The target is pyridoxamine 5'-phosphate oxidase. Its binding site is a stretch of β-strands and adjoining loops, where nonpolar side chains lie among polar and charged ones.

Target sequence: MNDEDAQHVEVRREPAARGMQQLPREESLRLLGSVPLGRLVFTQNALPAIRPVNHVLDGEDIVVRLNDGATLTSIAPPAGEAGLVVAYEADAIDPHTRLGWSVIVTGYARLVADPSQVARYEELLRPWVAQTMNGVLRIQPDLVTGFRLVAQPAVAVCAAGGDRR

The starting design, an 80-residue helical minibinder: SLDEFQKSLAKGVAMTKDAEPADWKRIQELYVEMMATVERLKRESPDNAELLAQLEKAYRDYSVLLIKFWVEQRIKQLAQ

Here is the predicted structure of the unmutated complex.
């Protein structure tokens, strides 16, 4: 019995092998700043929670807007006490070639309270959706881990190797 | 009691140190049980500053391990 899932027999597949190069901090942050969208990862109810957000860089700091004040307060309490650790991830990986880069930042977040800074960031950040945004969060990177996914030469597996010279 | 809370928390932290993805449900259940104990103690001693400080530290320590675990899993996924 074969199966109804039309078995995709091993067709000629020699997918390009990928190398994974670790990137320096400066290049990692530059790449993160080159895209407008990332994923904020934080602890909610004892589990990882993930929210896609728009961001900008201000120096090395990642600045985001969120539309959920309760989430903002749980990550970065208003009283200036140390907040919870978060991660922030951004990438650009071509789905066809499987090449590109990914950058992961771990750090602490703080609520931006200075009204002139809030106004500046609100002008720079467009909402993810057409909704009222409730606050601005600044993430100071502690650990920056960046990778570039690059092509490597394919392993020759055909019997027709061989130069006949 | 506070002693019981501290023991449950230490166990929970120890479980997260090398946790695999399948362990997370059990870790969450332990944490929920510990939080229920804390809520009861808060009703009995609502202004206990030491208990609140211990809760804050415990959650911060747990959060560090949780985020580190997520980052490690993301890096493994990229290598596939």
């Amino acid at each position: 019995m074969n199966d109804e899932d039309a078995q995709h027999v091993e067709v000629r597949r020699e997918p390009a092998a990928r190398g994974m190069q670790q990137l320096p901090r400066e290049e990692s942050l530059r790449l993160l700043g080159s895209v407008p969208l990332g994923r904020l990862v934080f602890t909610q109810n004892a589990l990882p929670a993930i929210r896609p957000v728009n961001h900008v860089l201000d120096g090395e700091d990642i600045v985001v807007r969120l539309n959920d004040g309760a989430t903002l307060t749980s990550i970065a309490p208003p009283a200036g006490e140390a907040g919870l650790v978060v991660a922030y991830e951004a990438d650009a990986i071509d789905p066809h070639t499987r090449l590109g880069w990914s950058v992961i930042v771990t750090g602490y977040a703080r609520l931006v309270a200075d009204p002139s800074q809030v106004a500046r960031y609100e002008e720079l950040l467009r909402p993810w959706v057409a909704q009222t945004m409730n606050g601005v969060l600044r993430i100071q990177p502690d650990l920056v881990t960046g990778f570039r996914l690059v092509a490597q030469p394919a392993v020759a597996v055909c019997a027709a190797g061989g130069d006949r010279r | 009691s506070l002693d019981e809370f501290q023991k449950s928390l230490a166990k929970g932290v120890a479980m997260t140190k090398d946790a695999e993805p399948a362990d997370w449900k059990r870790i969450q259940e332990l944490y929920v049980e510990m939080m229920a104990t804390v809520e009861r103690l808060k009703r009995e001693s609502p202004d206990n500053a030491e208990l609140l400080a211990q809760l804050e530290k415990a959650y911060r320590d747990y959060s560090v391990l949780l985020i580190k675990f997520w980052v490690e899993q993301r890096i493994k996924q990229l290598a596939q």

The binder's third helix supplies most of the starting interface, reaching from the target's Ala46 loop across Val41, Val85 and Ile104 to Arg18. None of these binders has been made or assayed; structures and outcomes alike are computed. Each candidate adds one mutation to the best design so far, the incumbent.

## Candidate 1: A49P

With A49P, the binder likely ranks below the incumbent. Neither residue makes steady contact with the target, but binder Tyr59 loses its packing against target Leu84. Proline lacks a backbone NH and may disturb helix 3, where it sits.

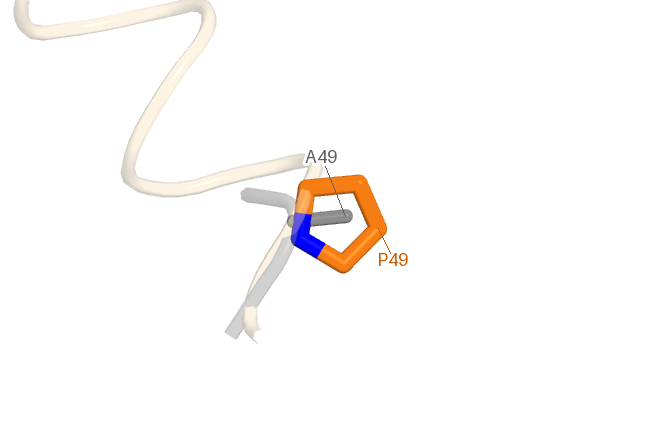
A49P, with the old side chain gray and the new one orange; target residues, blue in other close-ups, are too distant to appear. Only one of the repeated predictions is pictured each time, with dashes for its possible hydrogen bonds; a bond that most other predictions lack is treated as absent in the text.

## Candidate 2: R60V

For R60V, the prediction is greatly weakened binding. Binder Arg60, in helix 3, hydrogen-bonds to the backbone of target Gly83, whereas the valine variant cannot be placed reliably on the target. Valine's short reach and poor helix propensity are possible causes.

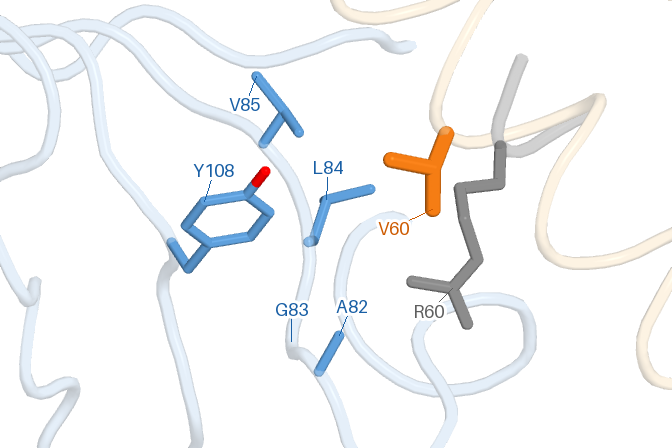
R60V beside target Ala82, Gly83, Leu84 and Val85.

## Candidate 3: S63G

S63G is expected to weaken binding. Binder Ser63, in helix 3, hydrogen-bonds to target Thr43, which glycine only grazes. Binder Tyr59 also leaves target Thr43 and Leu84, and binder Tyr62 loses its bond to the target's Ala46 backbone. A polar side chain here may steady the neighboring contacts.

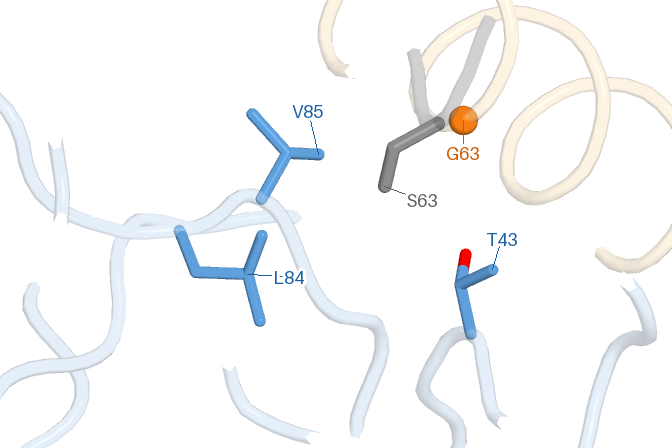
S63G with target Thr43, Leu84 and Val85.

## Candidate 4: V71M

The computed verdict on V71M is sharply reduced binding. Binder Val71, in helix 3, rests against target Ile104; with methionine, no dependable bound arrangement emerges. The longer side chain may not fit between helix and strand.

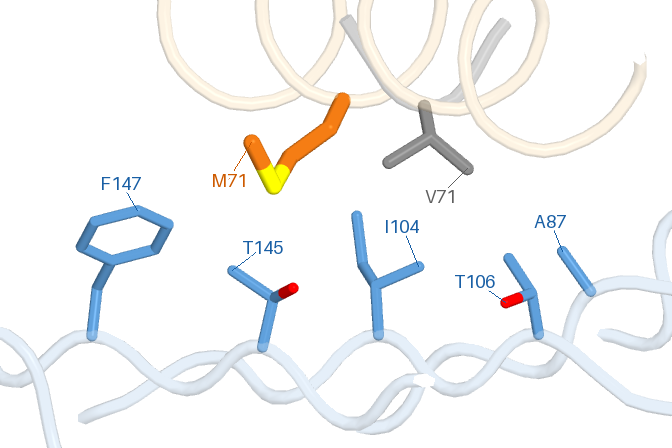
V71M among target Ala87, Ile104, Thr106 and Phe147.

## Candidate 5: Q80W

The predicted effect of Q80W is strongly unfavorable. The binder's terminal Gln80 makes backbone hydrogen bonds with target Arg18 and Arg98, while the tryptophan variant's placement is uncertain. The bulky ring might disrupt that geometry, but the contacts do not establish a cause.

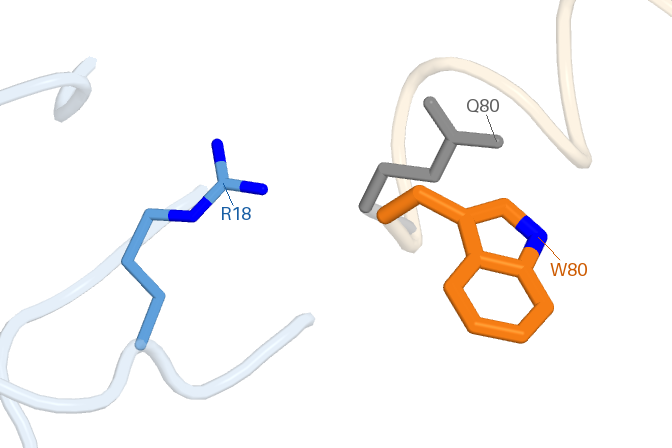
Q80W near target Arg18.

## Candidate 6: D61E

With D61E, the binder likely ranks far above the incumbent, and the mutation is carried forward. Neither aspartate nor glutamate at this helix 3 position holds a target contact. Elsewhere, binder Val32 gains packing against target Ala46 and Leu47, and binder Met35 against target Asn45. Glutamate favors helices more than aspartate does, so the gain may come indirectly, through a better-seated binder.

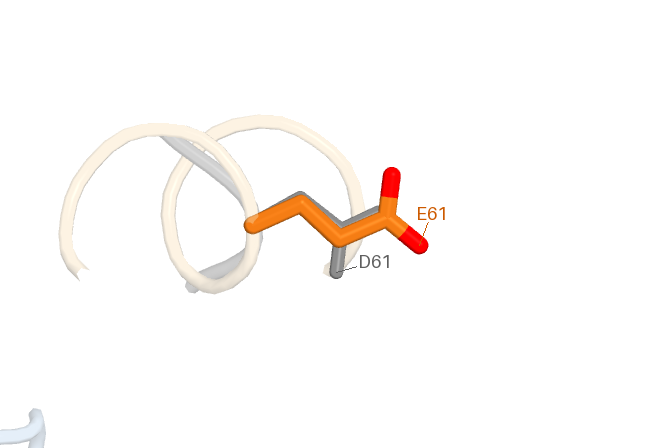
D61E, with no target residue near enough to draw.

## Candidate 7: R60F

For R60F, the prediction is much weaker binding. In the incumbent, Arg60 bonds to the backbone of target Ala82 and Gly83 and leans on target Leu84. A phenyl ring cannot donate those bonds, but the variant yields no trustworthy complex, so the cause remains open.

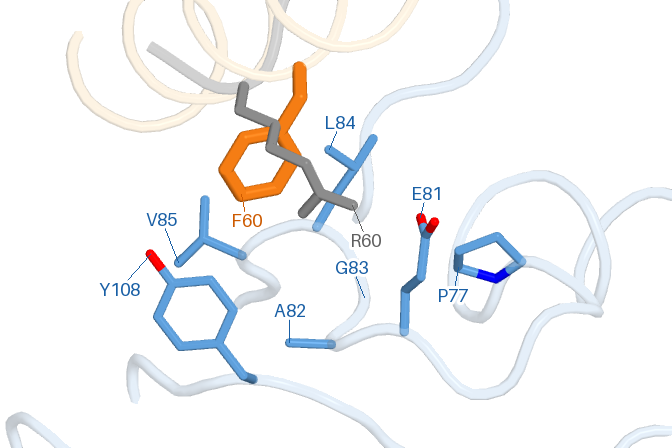
R60F laid onto the earlier design's pose, near target Ala82, Gly83, Leu84 and Tyr108.

## Candidate 8: V71T

V71T is expected to weaken binding severely. Threonine keeps valine's contact with target Ile104, yet binder Met35 leaves target Asn45, and binder Arg60 loses its bonds to the target backbone. Since threonine and valine have similar shapes, the likely difficulty is a hydroxyl in a nonpolar contact.

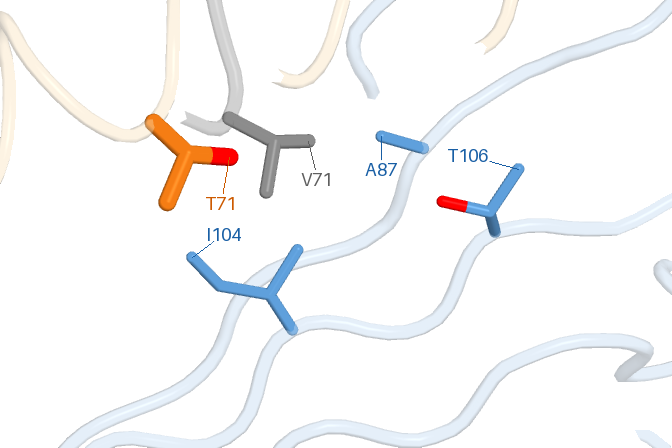
V71T with target Ala87, Ile104 and Thr106.

## Candidate 9: S63N

The computed verdict on S63N is improved binding, and it joins D61E in the incumbent. Asparagine keeps serine's hydrogen bond to target Thr43 and contact with Leu84, while adding packing against target Val85 and a bond to its backbone. The amide, both donor and acceptor, appears suited to bridging the two strands.

Contacts around target Asn45, Ala46 and Leu47 also change hands: binder Ser8 and Leu9 engage as binder Gln28 and Val32 withdraw.

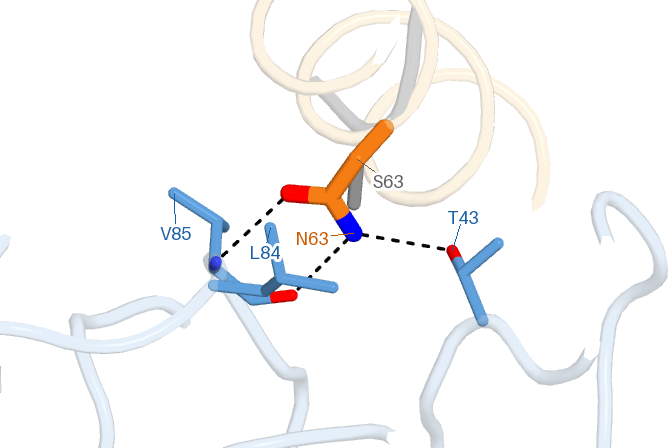
S63N beside target Thr43, Leu84 and Val85.

## Candidate 10: G12Q

The predicted effect of G12Q is unfavorable. Binder Gly12, in helix 1, only brushes target Ala46 and Leu47. Glutamine lies against target Leu47 and Pro48, but binder Met15 loses its own contact with that proline. Trading a nonpolar partner for a polar one may be a poor exchange here.

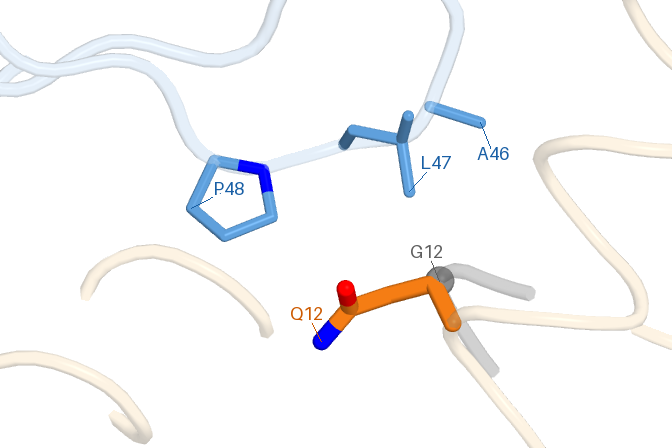
G12Q with target Ala46, Leu47 and Pro48.

## Candidate 11: L66F

With L66F, the binder likely ranks alongside the incumbent, which stays. At this helix 3 position, phenylalanine retains leucine's contacts with target Thr43 and Pro48 but not Leu47. Binder Tyr59 swaps packing for a hydrogen bond at target Thr43 and replaces binder Arg60 against target Leu84. The gains and losses seem to cancel.

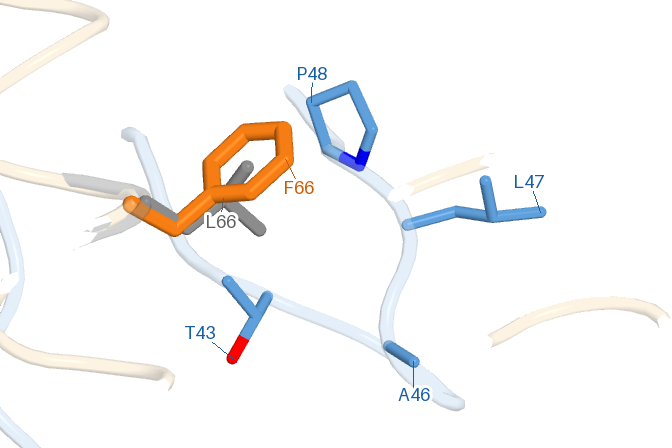
L66F among target Thr43, Ala46, Leu47 and Pro48.

## Candidate 12: R74Q

For R74Q, the prediction is essentially unchanged binding, and the mutation is not kept. Binder Arg74, in helix 3, forms salt bridges with target Glu89 and Asp91 and meets target Ile104; glutamine merely skims the isoleucine. New packing of binder Leu78 against target Phe147 and Leu149 may compensate, or the bridges may scarcely repay the cost of desolvating their charges.

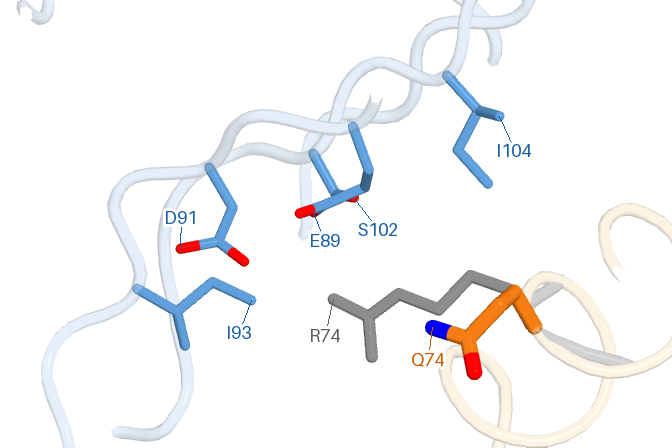
R74Q near target Glu89, Asp91 and Ile104.

## Candidate 13: Q77Y

Q77Y is expected to leave binding about as is, and the incumbent stands. Late in helix 3, either side chain makes only glancing contact with target Arg18, which may explain the tolerance. Binder Tyr59 loses its packing against target Thr43 at no evident cost.

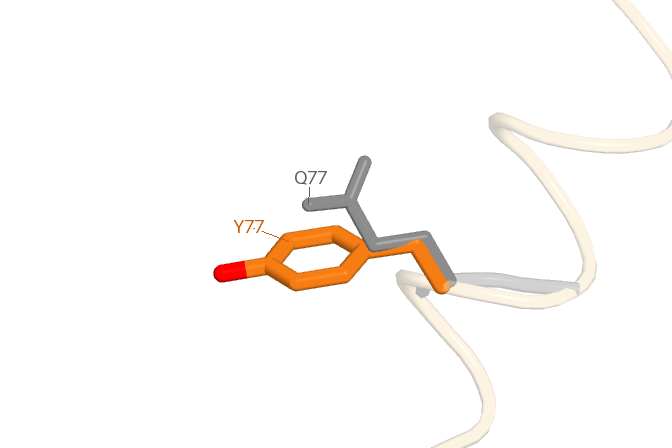
Q77Y, with no target residue within drawing range.

## Candidate 14: L9K

The computed verdict on L9K is greatly reduced binding. Binder Leu9, in helix 1, covers target Ala46, whereas the lysine variant finds no convincing placement. Burying a charge there could be costly, or lysine could disturb packing between the binder's own helices.

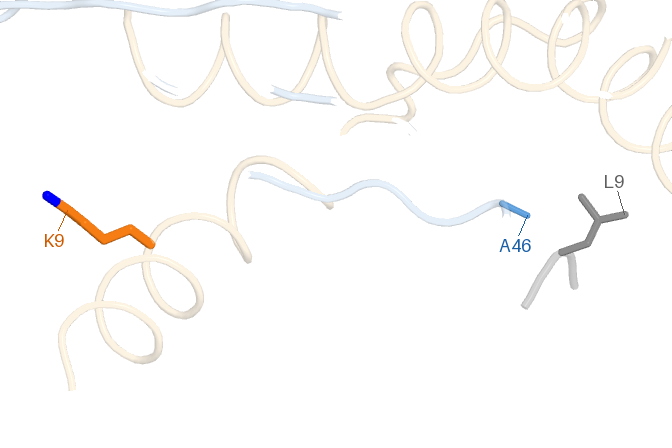
L9K laid onto the earlier design's pose, beside target Ala46.

## Candidate 15: N63L

The predicted effect of N63L is unfavorable. Leucine touches target Thr43 but gives up asparagine's hydrogen bonds and its packing against target Leu84 and Val85. Binder Tyr59 and Arg60 also lose packing, against target Thr43 and Leu84 respectively. Leucine is roughly asparagine's size, suggesting that hydrogen bonding matters more here than bulk.

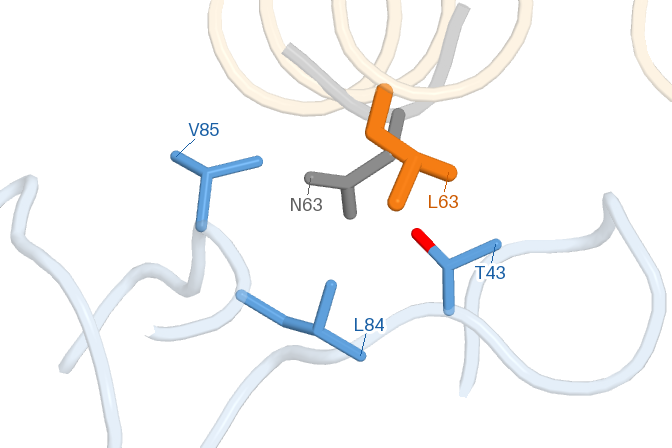
N63L with target Thr43, Leu84 and Val85.

## Candidate 16: I67Y

With I67Y, the binder likely ranks far below the incumbent. Binder Ile67, in helix 3, nestles among target Val41, Phe42, Val85, Val86 and Ala87. Tyrosine keeps these contacts, reaches target Thr43 and bonds to the target backbone at Thr43 and Val85, while binder Trp70 gains target Ile104.

However, binder Arg60 and Asn63 lose packing against target Leu84, as does binder Tyr62 against target Ala46. The contacts alone do not explain so large a drop; the ring may wedge the helix out of position.

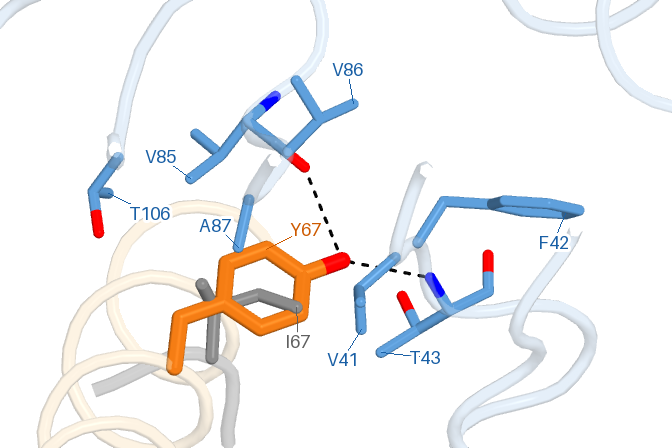
I67Y among target Val41, Phe42, Thr43, Val85 and Ala87.

## Candidate 17: R60W

For R60W, the prediction is little change in binding, and arginine is retained. Tryptophan keeps the contact with target Leu84 without bonding to target Gly83, so that bond appears dispensable. Valine and phenylalanine fare far worse, but both are tried with Ser63 in the binder; the difference could reflect tryptophan's reach or support from Asn63.

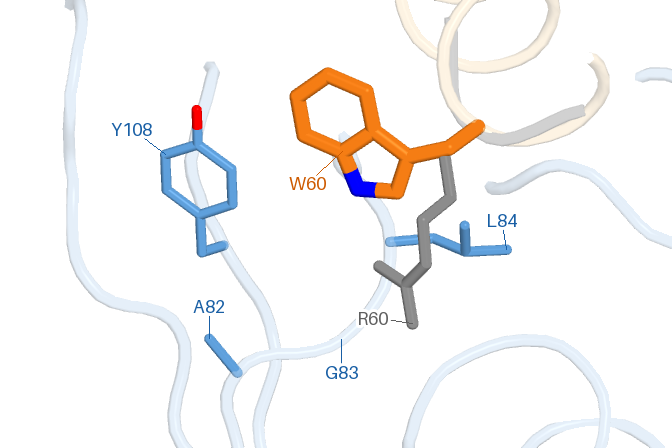
R60W beside target Ala82, Gly83, Leu84 and Tyr108.

## The final design

The best design carries D61E and S63N and is predicted to bind far better than the start, with a confidently modelled interface.

Final sequence: SLDEFQKSLAKGVAMTKDAEPADWKRIQELYVEMMATVERLKRESPDNAELLAQLEKAYREYNVLLIKFWVEQRIKQLAQ

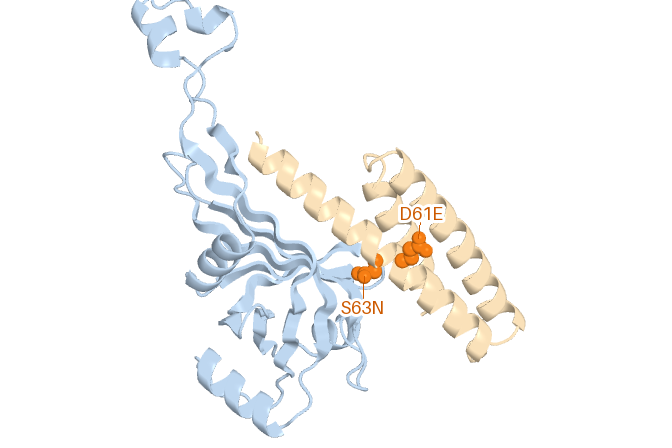
The final complex, with the target pale blue, the binder pale orange and the mutated side chains, Glu61 and Asn63, as orange spheres.

The predictions favor a helix laid across the target's strands, with binder Leu66, Ile67, Trp70 and Val71 forming a nonpolar face. Binder position 63 prefers a hydrogen-bonding side chain, with asparagine the best tried, and position 60 accepts arginine or, alongside Asn63, tryptophan. Leucine suits binder position 9, against the target's Ala46 loop, and glutamate is favored over aspartate at 61 despite making no steady contact. Positions 66, 74 and 77 each tolerate the one substitution tried, even at the expense of salt bridges.

In the binder, the predictions argue against tyrosine at 67, a longer or more polar residue at 71, valine or phenylalanine at 60, and loss of hydrogen bonding at 63. Outside that central stretch, they disfavor lysine at 9, glutamine at 12, proline at 49 and tryptophan at 80.